Engineer: The target is a DUF4279 domain-containing protein from Cyanobacteriota: MDKINEIYAYFRLSGVDLDPDEITAKVGIEPTETWKTGDLIIRPKGRRVTRKFSLWKVKSKLDPLGELDPTEVLDLHVESVFEQLEPGWESLVKICRDYDALICGVVYVYTDMPAICLTKENIKKISELNAGIDIDVYARIKE
The starting nanobody, numbered sequentially along its chain, is: EVQLVESGGGVVQPGGSLRLSCVASRILSIFSIMAWYRQTPGNQRDWLATIAGFGRQLYADSVKGRFTVSRDNAKNTVYLQMNSLRPEDTALYYCRDLQRGYWGQGTLVTVSS

Structure prediction before any mutation:
């Protein structure tokens, strides 16, 4: 009924030669999603394509209590990703040199456009990971 | 599994102060996000304050300037300092781990003359 904006974040590593099981073992963190280069994707209607690169992904986990919770801001979702990465931070910083590292934000706009802000502290942590930032905004979904 | 134990509730006169504590069973870090809520009978839980990563504080308009959230990670404890209390602040106060979705049992605050 009262749709609110949906916001989440995730960290991803990608690379053609990346082995997600090796990343998990070295970092000691269970990823939210992985795939390997060459993995088969069967699309609807049976069409077959393959993954062009491997991926290791950790998605934000922030469980707000309905619309009364202030936590739908992107920056807090980035902190949720960092909380999950913290146990393996030192290993991850080294590994990120070898792969394409991103902090990604996803915003679905159903109401007013939300502020898209990152604090200086979170920017510093993104920089420690040698990661880029990629934010996908899906505005005007409700026309 | 995370356990949260609130304490510090009680009976206080209008204009008075109370300090609530929430002890967590997990280690709190610079990334931890913890919040305070309150609930009156027959109503949903209302968000009051969040202490976010790096100690950043967020407040609901209804309590800005009167309530202060803080954290002592060495003690795995989050605090809510409540000043200038009003009868409408009477409620059961809960702490919540926003990253794991756990709630404490609550501590009762009664503001009455």
């Amino acid at each position: 009924m009262d749709k609110i904006n949906e916001i989440y974040a995730y960290f991803r590593l990608s690379g053609v030669d990346l082995d997600p099981d090796e990343i998990t073992a070295k970092v000691g963190i269970e990823p939210t999603e992985t795939w390997k280069t060459g993995d088969l994707i069967i699309r609807p209607k049976g069409r077959r394509v393959t993954r062009k690169f491997s991926l290791w992904k950790v998605k934000s986990k922030l469980d707000p209590l309905g619309e009364l919770d202030p936590t739908e801001v992107l920056d807090l979702h980035v902190e949720s990703v960092f909380e999950q990465l913290e146990p393996g931070w030192e290993s991850l910083v080294k590994i990120c040199r070898d792969y394409d590292a991103l902090i990604c934000g996803v915003v679905y706009v159903y109401t007013d456009m939300p502020a898209i802000c990152l604090t200086k502290e979170n920017i510093k942590k993104i920089s420690e990971l040698n990661a880029g930032i990629d934010i996908d905004v899906y505005a005007r979904i409700k026309e | 599994e995370v356990q949260l134990v609130e304490s510090g509730g009680g009976v206080v006169q209008p204009g008075g102060s109370l300090r609530l504590s929430c002890v967590a069973s997990r280690i709190l870090s610079i990334f931890s996000i913890m919040a305070w809520y309150r609930q009156t009978p027959g109503n949903q839980r209302d968000w009051l304050a969040t202490i976010a990563g790096f100690g950043r504080q967020l407040y609901a308009d209804s309590v800005k300037g009167r309530f202060t959230v803080s954290r002592d990670n060495a003690k795995n404890t989050v605090y809510l300092q409540m000043n200038s209390l009003r009868p409408e602040d009477t409620a059961l106060y809960y702490c919540r781990d926003l990253q794991r979705g756990y709630w404490g049992q609550g501590t009762l605050v009664t503001v009455s003359s």
Where is the site?

Analyst: It spans an acidic helical stretch from target E72 to E86, loop residues including K61, L62 and D63, and a helical patch around E121 and K125. All structures and binding effects here are predicted, not measured.

Engineer: What does S29L/F31G do in the binder's CDR1?

Analyst: It is predicted to diminish binding. S29 had hydrogen-bonded to target E86, while F31 lay against F82, E83, E86 and K125. The variant cannot be placed reliably, and neither replacement can be blamed alone.

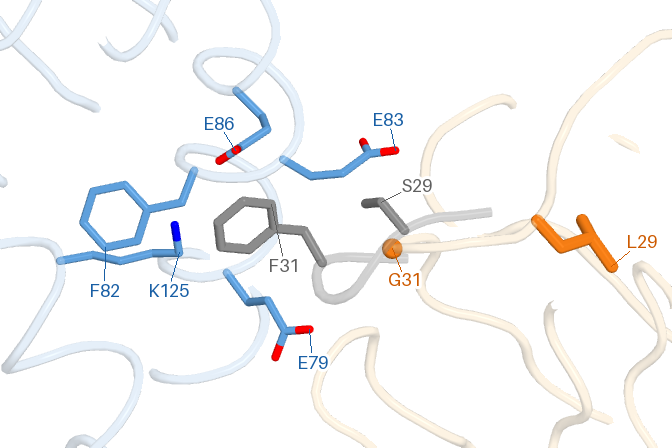
S29L/F31G near target F82, E86 and K125, with old side chains gray, new ones orange and target residues blue. Here and below, any dashes link polar atoms that lie close in one sampled model; the description keeps to bonds found in a majority of the models.

Engineer: And R26H, also in CDR1?

Analyst: Predicted affinity increases greatly, making this the best design so far. Yet H26 has no stable contact where arginine had a salt bridge to target E83, and binder R56 loses its bridge to D75. The contacts do not explain the gain.

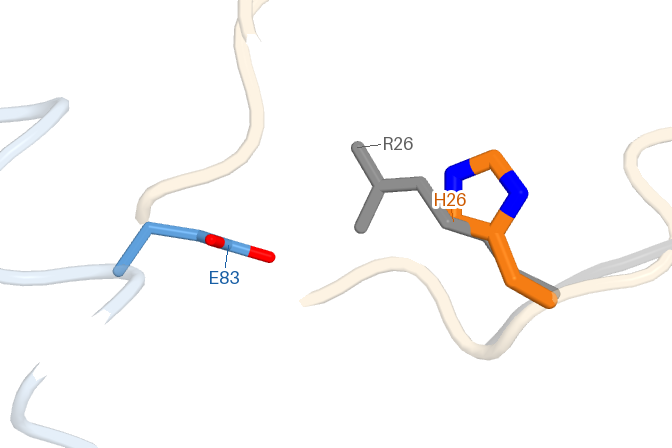
R26H with target E83.

Engineer: What about adding Q99N/G101K in CDR3?

Analyst: Computed binding goes up, and both are carried forward. Q99 rested against target S80 and E83; the shorter N99 hydrogen-bonds to both, including the S80 backbone. K101 reaches the backbone of target K61, where glycine made no lasting contact. These bonds plausibly help, though the credit cannot be divided.

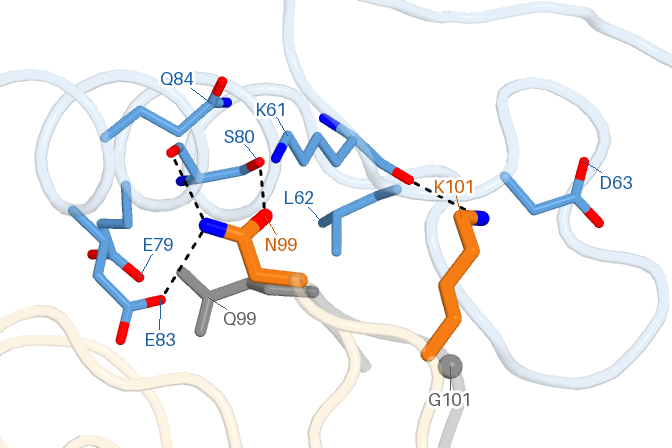
Q99N/G101K with target K61, S80 and E83.

Engineer: How does N99Q/R100H fare?

Analyst: The calculation strongly disfavors it. Q99 still bonds to target S80 and E83, but not to the S80 backbone. H100, usually uncharged, gives up arginine's salt bridge to E83, and binder K101 loses its bond to K61.

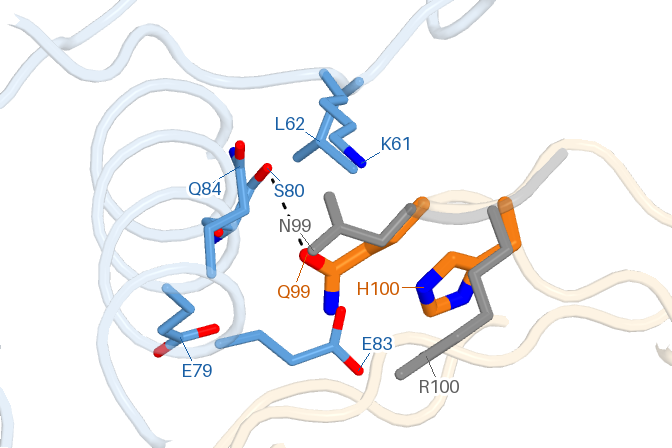
N99Q/R100H with target S80 and E83.

Engineer: What does I33N do in CDR1?

Analyst: Predicted affinity decreases sharply. Isoleucine fitted against target L62, E79 and S80. Asparagine instead bonds to the L76 backbone, the binder shifts, and its N99 loses the hydrogen bonds to S80. Nonpolar packing here probably holds the interface in register.

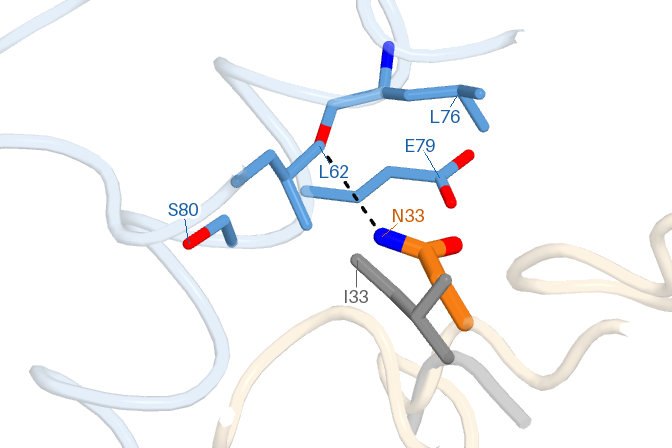
I33N with target L62, L76, E79 and S80.

Engineer: And F31M?

Analyst: It is predicted to be highly deleterious. Methionine keeps target F82 and E83 and adds E79, but misses the ring's contacts with E86 and K125. A flexible chain seems a poor substitute for that broad, flat surface.

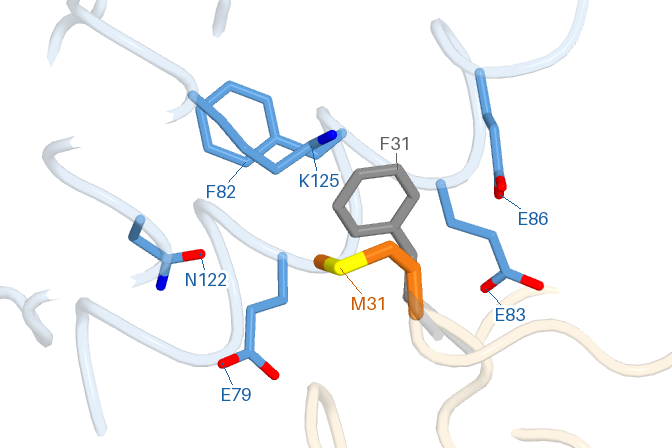
F31M with target F82, E83, E86 and K125.

Engineer: What about S32K/I33V in CDR1?

Analyst: Computed binding goes down steeply. A long lysine replaces the serine that bonded to target E83, and valine shortens the side chain beside L62, E79 and S80. No dependable arrangement emerges, so the new contacts are unknown.

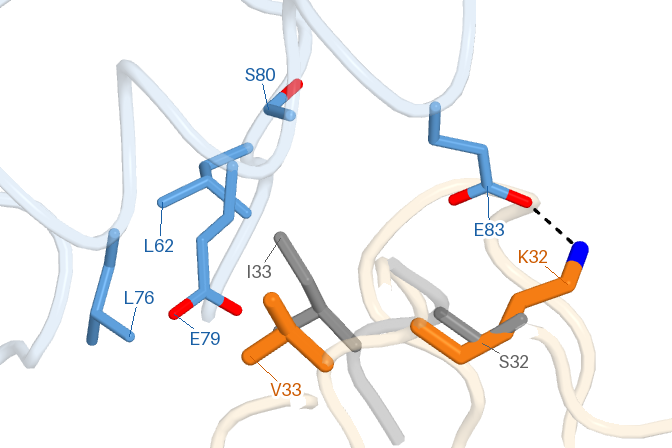
S32K/I33V with target L62, S80 and E83.

Engineer: What comes of L98E/R100K in CDR3?

Analyst: The pair is predicted to be neutral and is not kept. K100 preserves the salt bridge to target E83, suggesting that either positive side chain can serve. E98 trades leucine's contact with D69 for a light brush against K61 and L62.

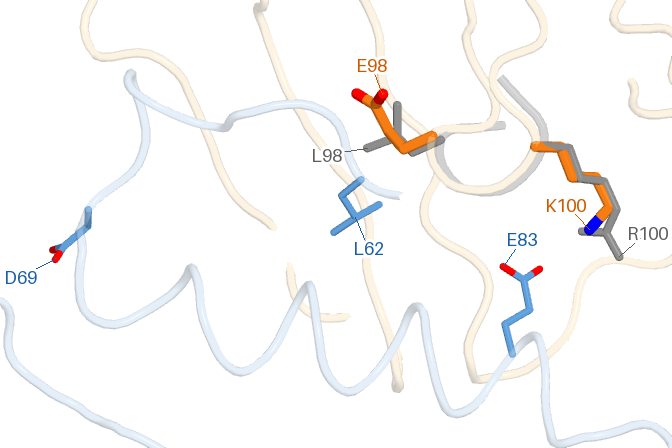
L98E/R100K with target L62, D69 and E83.

Engineer: And F31K?

Analyst: It is predicted to diminish binding severely. Despite the nearby glutamates, lysine holds none of phenylalanine's contacts. The binder also loses the S29 bond to target E86 and the R56 bridge to E79. Opposite charge apparently cannot replace the ring's packing.

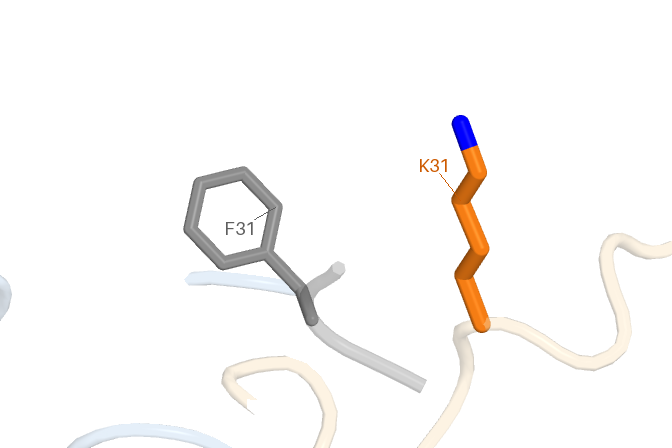
F31K, with the old binder laid onto the new pose and no target residue close enough to draw.

Engineer: How about F31Y/K101T?

Analyst: Predicted affinity decreases markedly. Tyrosine retains the ring's contacts and adds a hydrogen bond to target K125, but threonine loses lysine's bond to K61. Binder S32, F54 and N99 also lose contacts. Either replacement could be responsible.

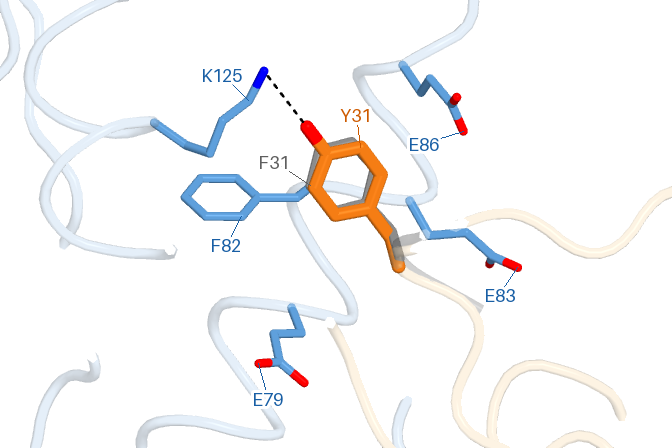
F31Y with target F82, E86 and K125.

Engineer: What does G53S/N99Q do, across CDR2 and CDR3?

Analyst: It is heavily disfavored by the calculation, with no trustworthy placement on the target. The backbone of G53 had bonded to target E79, so a side chain might crowd that approach, but the asparagine bonded to S80 and E83 changes too.

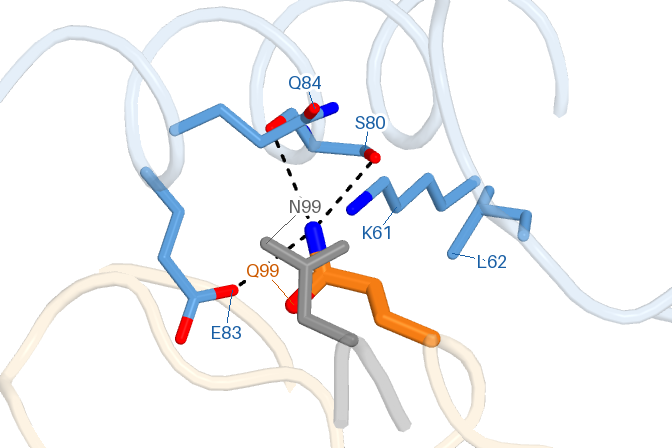
The N99Q replacement with target S80 and E83.

Engineer: And A52P/L98I, in the same loops?

Analyst: Computed binding goes down a long way, and the binding geometry becomes uncertain. A52 only grazed target L76 and E79, while L98 leaned on D69. Proline may distort CDR2, though isoleucine's branching could also matter.

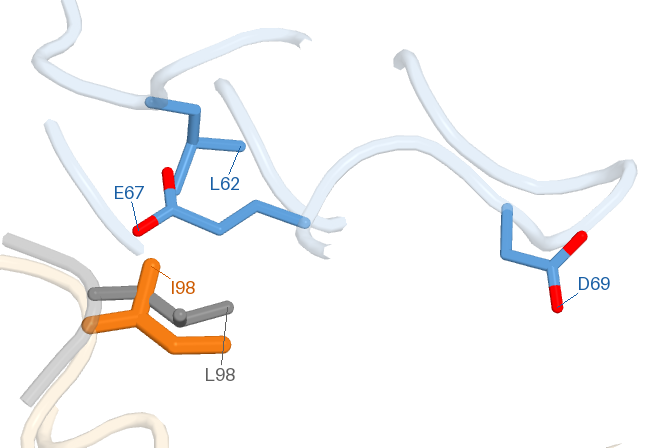
The L98I replacement with target L62, E67 and D69.

Engineer: What about R56G/N99H?

Analyst: The pair is predicted to be very deleterious. It removes CDR2's salt bridges to target D75 and E79 and puts a ring where asparagine bonded to S80 and E83. Both could hurt, but the modelled complex is too uncertain to say how.

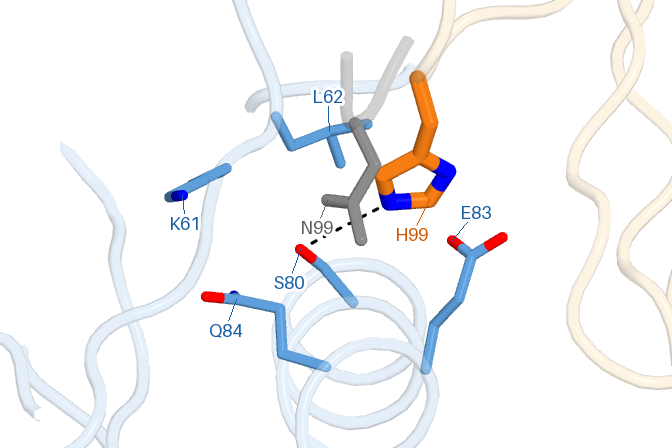
The N99H replacement with target S80 and E83.

Engineer: How does G55N/L98E fare?

Analyst: It is predicted to boost binding and becomes the best design so far. CDR2 position 55 has no stable contact before or after, and E98 exchanges leucine's contact with target D69 for a faint one with K61 and L62. Binder R56 gains a salt bridge to E72, while W47 and L58 settle against L68. The benefit may therefore be indirect, and neither replacement is isolated.

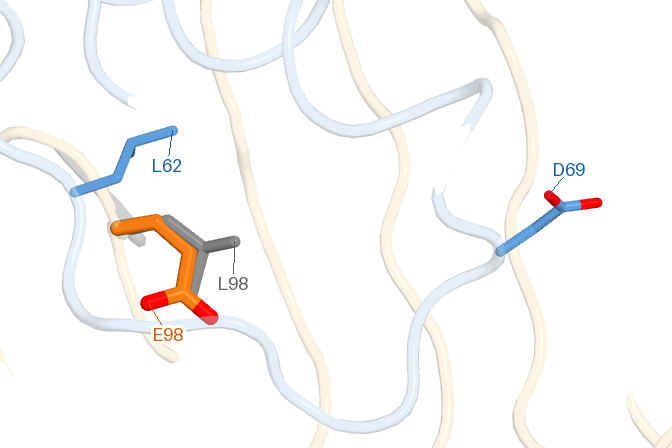
The L98E replacement with target L62 and D69.

Engineer: And R96Y in CDR3?

Analyst: Predicted affinity decreases. Arginine's salt bridge to target D63 becomes a hydrogen bond from tyrosine. The partner is unchanged, so the lost charge is the likely cost.

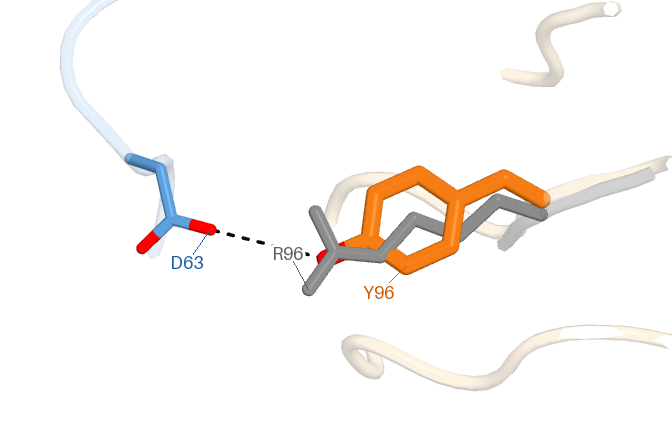
R96Y with target D63.

Engineer: What does A52M/N99K do?

Analyst: Computed binding goes down drastically, leaving no credible docking position. Both side chains grow, at 52 beside target L76 and E79, and at 99 where asparagine bonded to S80 and E83. Crowding at either is possible.

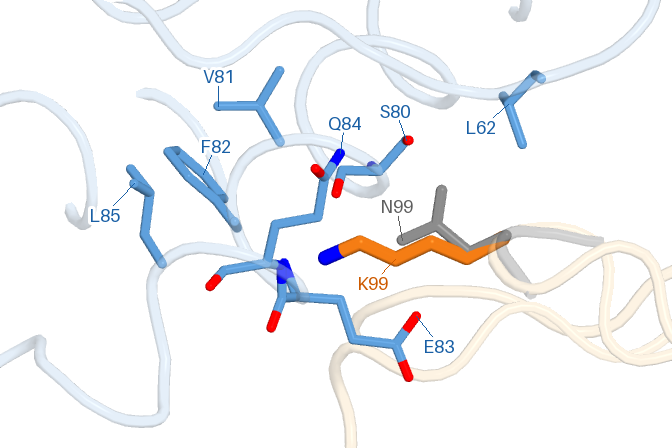
N99K near target S80 and E83, with the variant laid onto the earlier design's pose.

Engineer: And N99Q alone?

Analyst: It is predicted to be neutral, so N99 stays. Glutamine loses the target S80 backbone bond but still hydrogen-bonds to S80 and E83, and adds Q84. Either amide seems to fit. That points to R100H and G53S in the earlier N99Q pairs, although those trials lacked G55N/L98E.

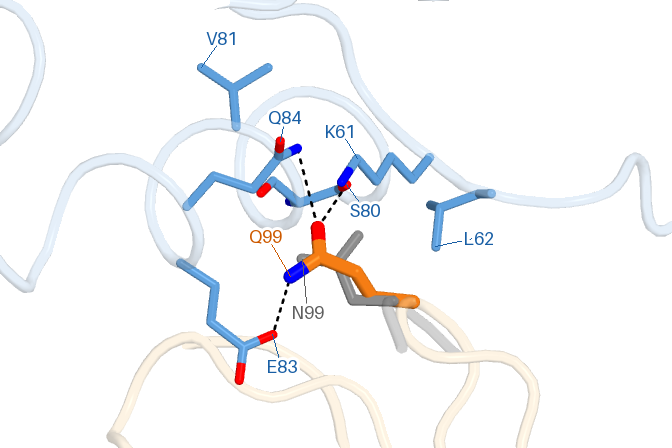
N99Q with target S80, E83 and Q84.

Engineer: Which design is best overall?

Analyst: The one carrying R26H/G55N/L98E/Q99N/G101K, whose predicted affinity is far above the start's and whose interface is modelled confidently: EVQLVESGGGVVQPGGSLRLSCVASHILSIFSIMAWYRQTPGNQRDWLATIAGFNRQLYADSVKGRFTVSRDNAKNTVYLQMNSLRPEDTALYYCRDENRKYWGQGTLVTVSS

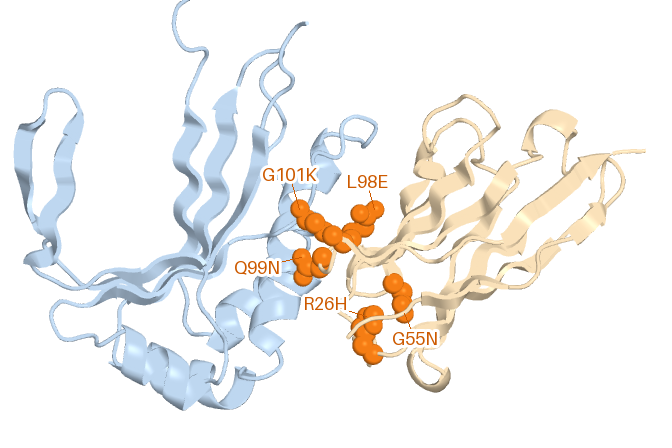
The final complex, with the target pale blue, the binder pale orange and side chains that differ from the start as orange spheres.

Engineer: What does this target want from a binder?

Analyst: The predictions favor nonpolar packing surrounded by well-placed positive charges. Binder position 31 suits phenylalanine, spanning target F82 to K125, and 33 suits isoleucine, against L62, L76, E79 and S80. R96 pairs with target D63, R56 with E72 and E79, and arginine or perhaps lysine at 100 with E83, while K101 reaches K61 and D63. An amide at 99 and serines at 29 and 32 supply hydrogen bonds.

Not every salt bridge helps: at 26, histidine is favored over arginine. The calculations argue against methionine or lysine at 31, asparagine at 33 and tyrosine at 96. More tentatively, since these changes came in pairs, they discourage enlarging A52 or G53 and removing the charge at 56 or 100.